The target was a PadR family transcriptional regulator from Prauserella.

Target sequence: MEISQLLKGVLDLAVLAVLSEEDGYGYDVLRRLRQAGLDEVGDASVYGTLRRLYKAGLLASYVVASEEGPHRKYYSVNEQGRARLAESAKTWQTFATTMNSLLGDAR

Starting minibinder: SDKEMEELEKMRKDLANSDLPEDLDEDPRYKAFMKKYKEVLEKIGGDLKLAQQAYNMMDKLMEAHEKKNQ

Predicted complex (target, then binder):
Amino acid sequence: MEISQLLKGVLDLAVLAVLSEEDGYGYDVLRRLRQAGLDEVGDASVYGTLRRLYKAGLLASYVVASEEGPHRKYYSVNEQGRARLAESAKTWQTFATTMNSLLGDAR
Amino acid sequence: SDKEMEELEKMRKDLANSDLPEDLDEDPRYKAFMKKYKEVLEKIGGDLKLAQQAYNMMDKLMEAHEKKNQ
């Protein structure tokens, strides 16, 4: 089973976690996810996730002017997004603990 | 440029009117669109109006994909 298949269920959480560390634009979020070891995540998945989180009221956006390159649309996690991240992280922790226990026993 | 933006919009419309598979990242038509999208963003530089148009194209594509695969 590929990591990307596992991630399909929790990509919202991963994107929220990345943005909670520092605001970012779409390509920047993709780059940071890959640097964390999620090499197979693609841009459509990230852009779709950003749109979904924004429409759900969990992100704010703003445009930053650049003299050296294109304007960038940045996303930031708002208070609702931070609450969702905290809740989802707790749920993930319970799931991960359960799975680690099961897999450790099989070993 | 206006011509580059028109080409990008045509690619978006063609893709939005296609089968829009659930795994869009693996679709060669999407890969071609993304390559062009990145090139256009670089070429328009600091033109805010064109940048907003490009962002709207991406948003519309993701919306179409979501609706197709809801």

Every structure and outcome here came from comparing computed models, and none was measured.

We begin with L41M, a mutant predicted to bind about as tightly as the starting design, our initial reference. Leu41, in the binder's second helix, only grazed the target's Pro70. Methionine brushed His71 as well, but such light contact apparently added little, and the leucine stayed.

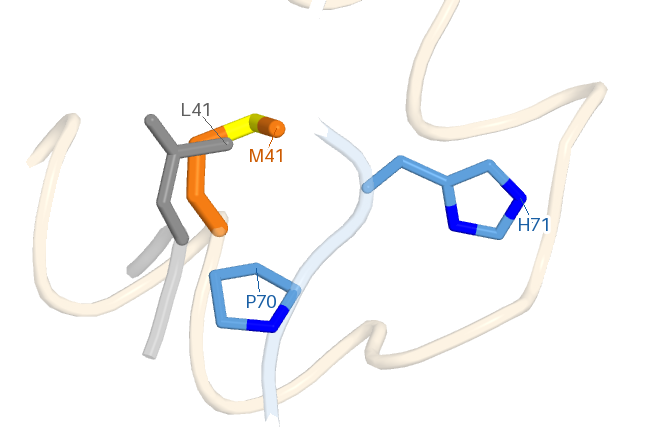
L41M beside the target's Pro70 and His71, with the old side chain in gray, the new one in orange and target residues in blue. In every panel, a dashed line is a polar contact in that particular model; the text counts only contacts that most of the models share.

As for Y55E, the binder ended up with far worse predicted binding. Tyr55, in the third helix, had lain against the target's Arg72 and Lys73 and hydrogen-bonded to the backbone from His71 to Lys73. With glutamate, no reliable complex emerged. An acid looks attractive beside basic residues, but this site probably needed the broad surface of a ring.

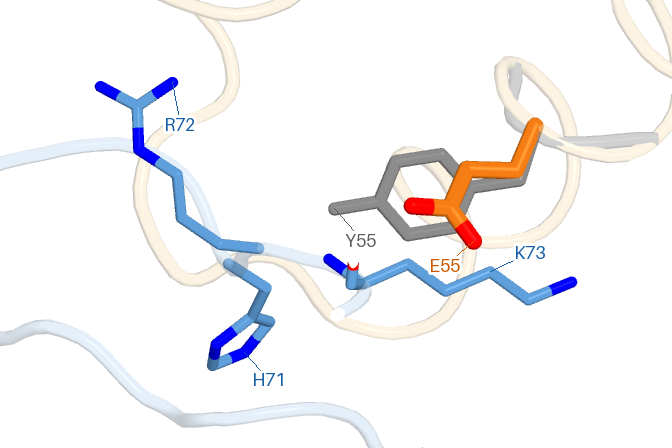
Y55E, overlaid on the reference pose, with the target's His71, Arg72 and Lys73.

With L24E, binding was expected to fall sharply relative to the reference. Leu24, in a binder loop, had rested on the target's Ala44, and the mutant could not be placed with confidence. An alanine methyl group offers a carboxylate nothing to compensate for lost water, which may explain the cost.

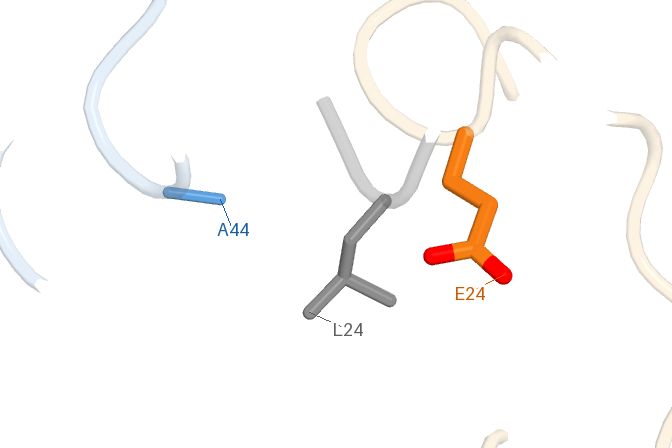
L24E, overlaid on the reference pose, with the target's Ala44.

Carrying D47K, the binder was severely impaired in predicted binding. Its loop residue Asp47 had made only glancing contact with the target's His71, yet reversing the charge left the binding mode uncertain. So faint a contact does not explain so large a loss.

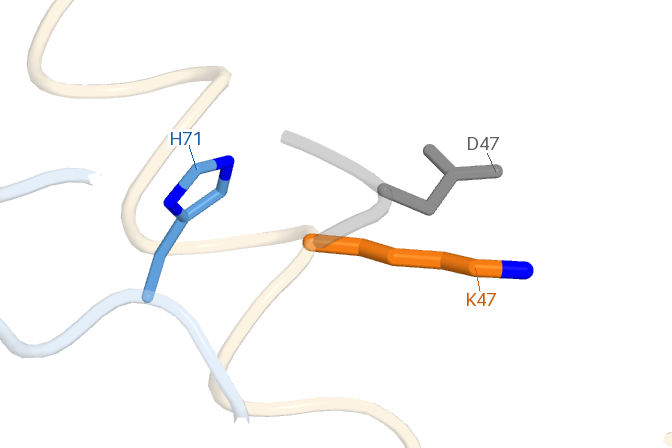
D47K, overlaid on the reference pose, with the target's His71.

Next came Y30K, modelled as a far looser binder than the reference. Tyr30, in the second helix, had both covered the target's Ala44 and hydrogen-bonded to its backbone. Lysine gave no dependable arrangement, presumably because a flexible, charged chain could not stand in for a flat aromatic ring.

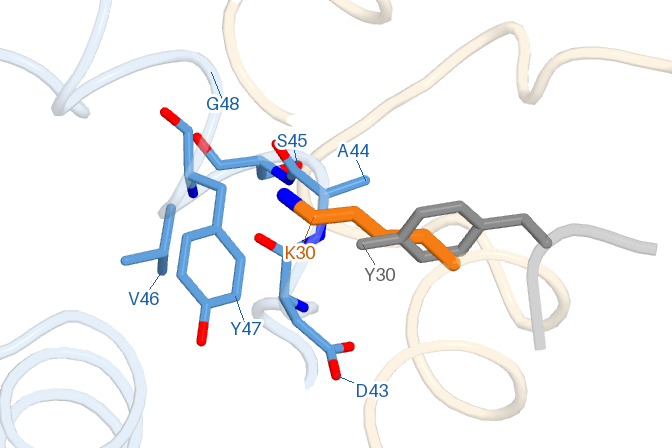
Y30K, overlaid on the reference pose, with the target's stretch from Asp43 to Gly48.

When D47T, L48E and E63Q were combined, predicted binding ended up much worse, with no convincing complex. Besides replacing the binder's Asp47, this mutant put a charge where Leu48 had nestled against the target's Val63 and His71, and removed the charge by which Glu63 paired with the target's Arg51. Any of these could have contributed.

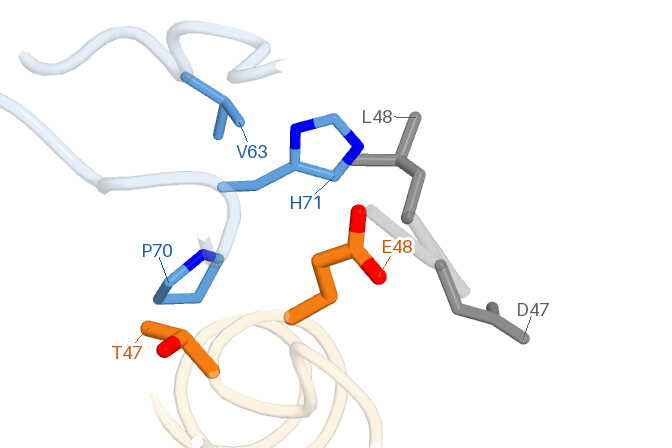
L48E and D47T, overlaid on the reference pose, with the target's Val63, Pro70 and His71.

For M34A, D47K and E66D together, binding was expected to drop steeply. The binder's Met34 had leaned on the target's Asp43, and its Glu66 had formed a salt bridge with Arg51. Both were shortened, and the model found no secure fit. Since D47K had been very damaging alone, we learn little about the other two changes.

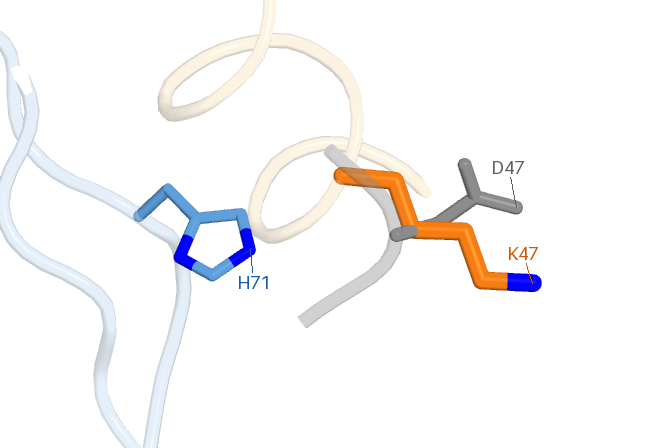
D47K, overlaid on the reference pose, with the target's His71.

With G46Y in place, the binder's computed binding was greatly impaired, and its position on the target became unclear. Gly46, in the loop between the second and third helices, had hydrogen-bonded through its backbone to the target's His71. Glycine permits tight turns and close approaches, so a tyrosine may have distorted the loop or simply lacked room.

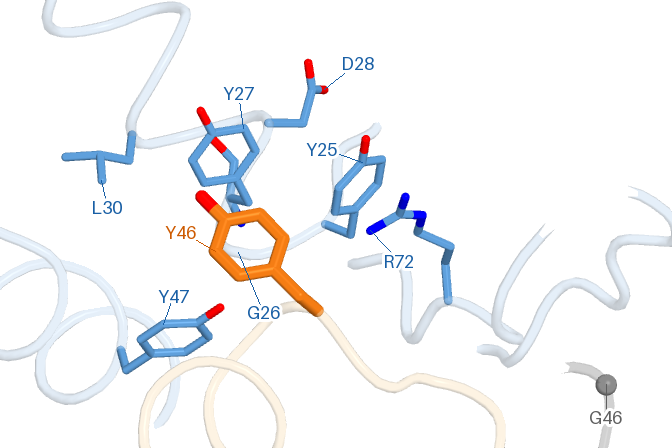
G46Y, overlaid on the reference pose, with target residues including Tyr25, Tyr27, Tyr47 and Arg72.

Then we have K38Q, predicted to bind more tightly than the reference. Lys38, in the second helix, had formed a salt bridge with the target's Asp43, whereas glutamine merely skimmed the target's Tyr47. However, the binder's Tyr30 now hydrogen-bonded to Asp43, and its Met34 gained contact with Tyr47. The gain plausibly came from these neighbours settling in, since an exposed salt bridge is often worth little. This mutant became the reference.

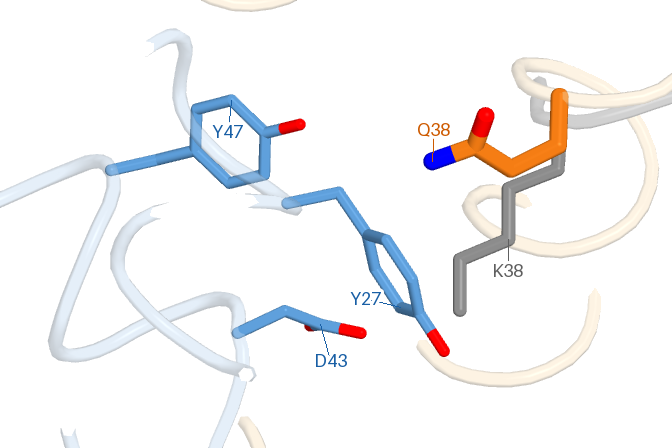
K38Q with the target's Tyr27, Asp43 and Tyr47.

As for D25Q, G46N and E63S together, the binder was predicted to bind far worse, and no trustworthy complex formed. Its loop residue Asp25, despite lying near the like charge of the target's Asp43, had hydrogen-bonded to the backbone from Asp43 to Ser45 and to the Ser45 side chain. A short carboxylate suits such a site at the start of a helix, and glutamine may have overshot it. But Gly46 and Glu63 were replaced too, so the cause stayed open.

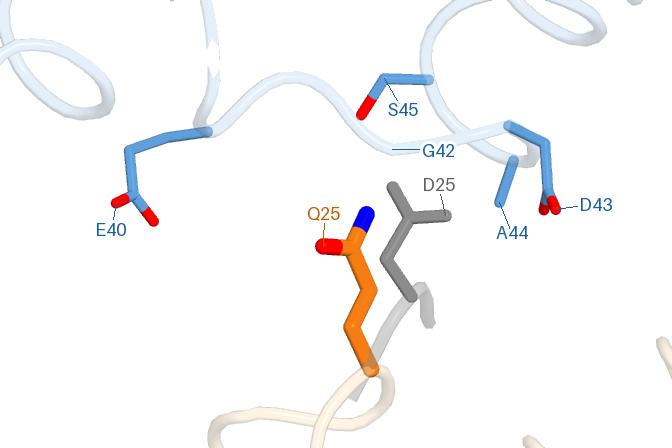
D25Q, overlaid on the reference pose, with the target's Gly42, Asp43, Ala44 and Ser45.

Once L24F, L41K and G45N were introduced, expected binding decreased greatly. The binder now had a bulkier group facing the target's Ala44, a charge near Pro70, and a side chain at Gly45, whose backbone had bonded to that of the target's His71. Its placement was unresolved, and no single change could be blamed.

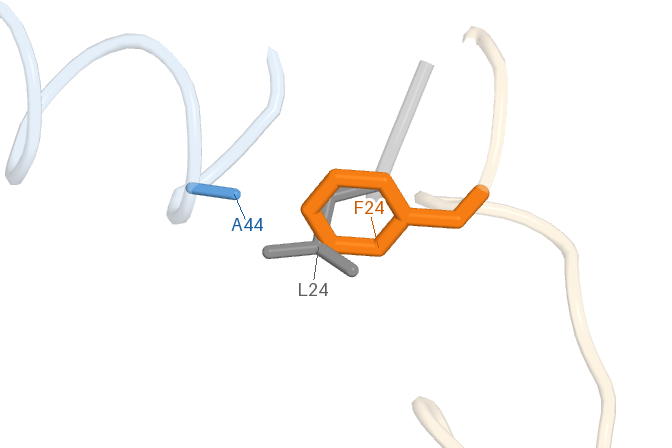
L24F, overlaid on the reference pose, with the target's Ala44.

Carrying M34F, the binder was impaired in predicted binding relative to the reference. Phenylalanine met the same target residues as methionine, Asp43 and Tyr47, and the binder's Ala51 even gained contact with His71. These contacts do not account for the decline, though the rigid ring may have fitted awkwardly among the neighbours it had here. Methionine stayed.

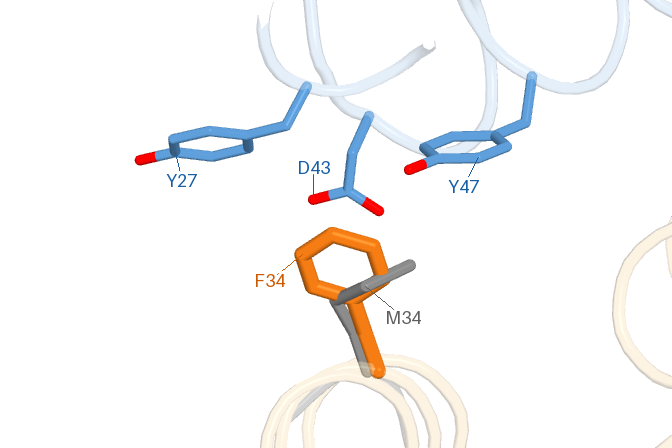
M34F with the target's Tyr27, Asp43 and Tyr47.

We turn to Y55W, which was computed to be a tighter binder than the reference. Tryptophan gave up the tyrosine's hydrogen bonds to the target backbone, but spread across Val63 and His71 as well as Arg72 and Lys73. Taken with the glutamate result, this suggests that aromatic coverage of these strands mattered more than polar bonding. The change was carried into the new reference.

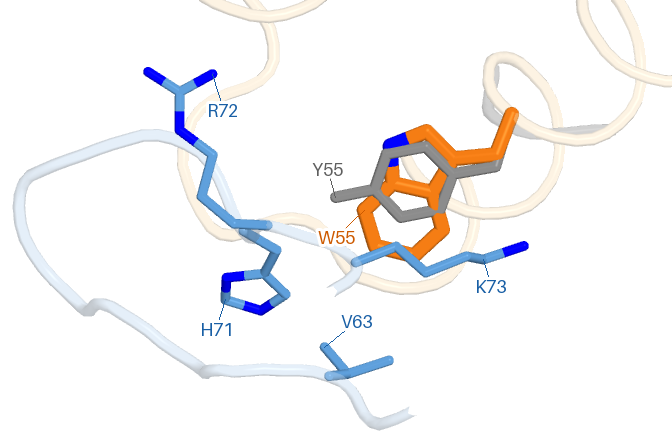
Y55W with the target's Val63, His71, Arg72 and Lys73.

With Y30W, predicted binding ended up about the same as before. Tryptophan kept the hydrogen bond to the target's Asp43 and the packing on Asp43 and Ala44. The bond to the Ala44 backbone disappeared, as did the contact between the binder's Met62 and Ala44. Either ring seemed able to serve where lysine had not, and the reference kept tyrosine.

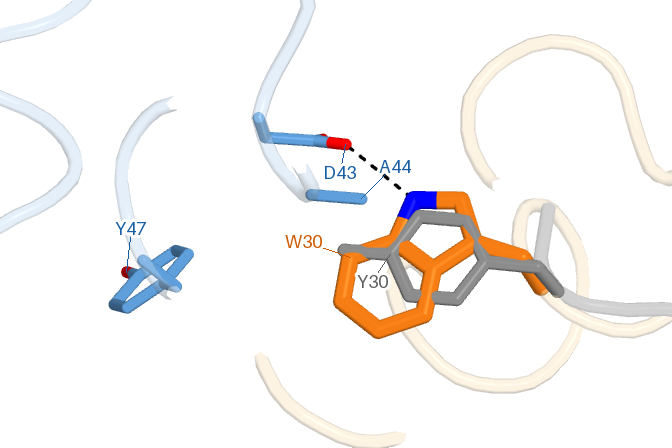
Y30W with the target's Asp43, Ala44 and Tyr47.

For E63S on its own, binding was expected to decrease sharply. Glu63, in the third helix, had lain along the target's Arg51 and formed a salt bridge with it. Serine still made a hydrogen bond to the arginine, but that was apparently a poor substitute for glutamate's length and charge. Unlike the salt bridge at Lys38, this one seemed to matter.

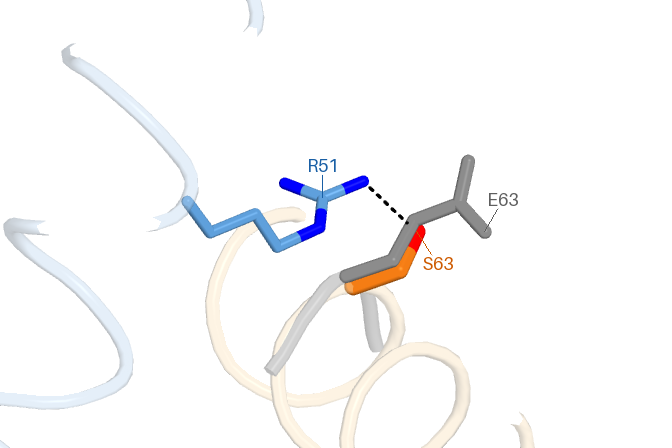
E63S with the target's Arg51.

Bearing Y30H, A51L and E63R, the binder was heavily impaired in predicted binding and had no well-defined place on the target. The ring over the target's Ala44 shrank, the binder's Ala51 grew beside His71, and a positive charge replaced the acid facing Arg51. Repulsion there would fit the serine result, although this mutant could not isolate it.

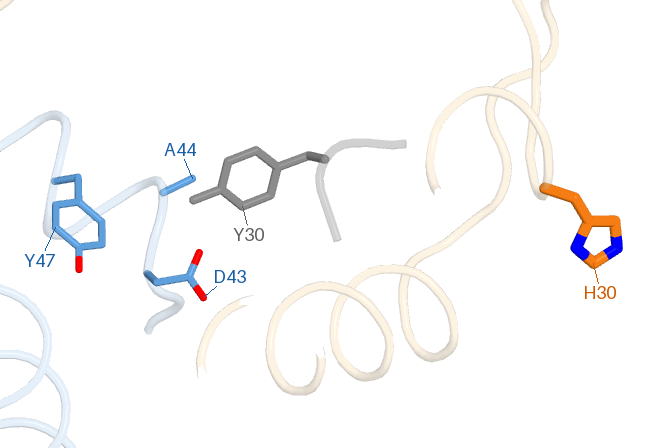
Y30H, overlaid on the reference pose, with the target's Asp43, Ala44 and Tyr47.

Consider now E22K, D25V and L48N, together predicted to give a much looser binder. Position 22 turned positive near the target's Lys8, which it had scarcely reached. Valine could not reproduce the side-chain hydrogen bonds of the binder's Asp25, and asparagine offered His71 less nonpolar surface than Leu48. No credible complex remained to help separate these effects.

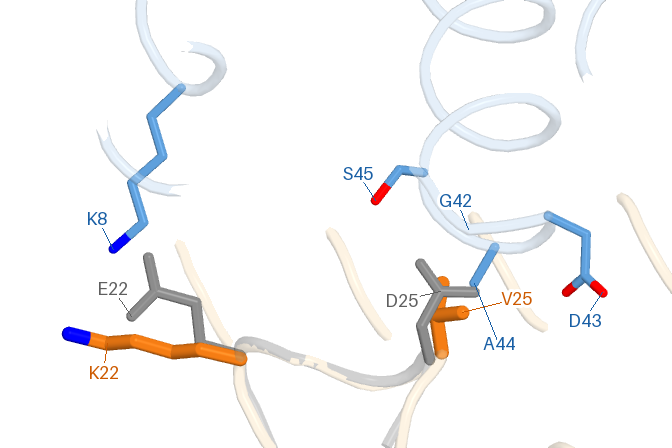
D25V and E22K, overlaid on the reference pose, with the target's Lys8 and Gly42 through Ser45.

As for Y30W, M34F and M62L together, the binder ended up with better predicted binding. Trp30 held on to the target's Asp43 and Ala44, while Phe34 reached Tyr27 in addition to Asp43 and Tyr47. In the third helix, Leu62 kept methionine's contacts with the target's Tyr47 and Gly48 but traded Ala44 for Arg51. The binder's Gln38 also gained a hydrogen bond to Tyr47.

Separately, Y30W had been neutral and M34F unfavorable, the latter in an earlier reference. The three side chains may have fitted better as a set, but M62L was never tried alone, so the credit cannot be divided. All three changes were kept.

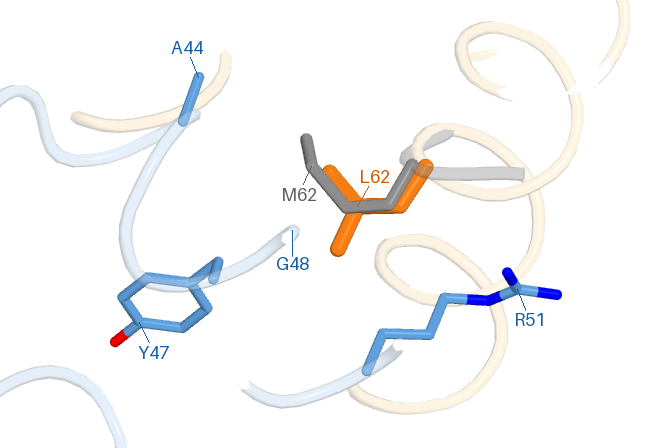
M62L with the target's Ala44, Tyr47, Gly48 and Arg51.

That mutant was the best overall. It carried Y30W, M34F, K38Q, Y55W and M62L, had a confidently modelled interface, and was predicted to bind far better than the starting design.

Final sequence: SDKEMEELEKMRKDLANSDLPEDLDEDPRWKAFFKKYQEVLEKIGGDLKLAQQAWNMMDKLLEAHEKKNQ

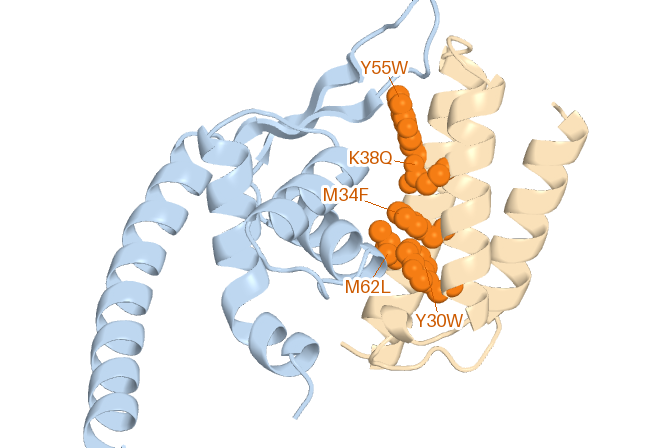
The whole final complex, with the target in pale blue, the binder in pale orange and side chains that differ from the start as orange spheres.

So what did this target want from a binder? Along its helix from Asp43 to Gly48, the predictions favored close packing: leucine at binder position 24, tyrosine or tryptophan at 30, methionine at 58, and Phe34 in company with Trp30 and Leu62. Neutral glutamine did better than lysine at 38. The binder's Asp25 supplied hydrogen bonds at the start of that helix, though it was only ever changed alongside other residues.

Around the target's Val63 and Pro70 to Lys73, the predictions favored a large aromatic at binder position 55, tryptophan above all. The binder's Leu48 and the backbones of Gly45 and Gly46 held His71, and its Glu42 paired with Arg72 in the final model. The target's Arg51 was met by acids at binder positions 59, 63 and 66, with the clearest evidence for Glu63.

The predictions argued against charged replacements at the binder's packing positions 24, 30 and 55, bulk at 46, lysine at 47, and trading Glu63 for a short, neutral side chain.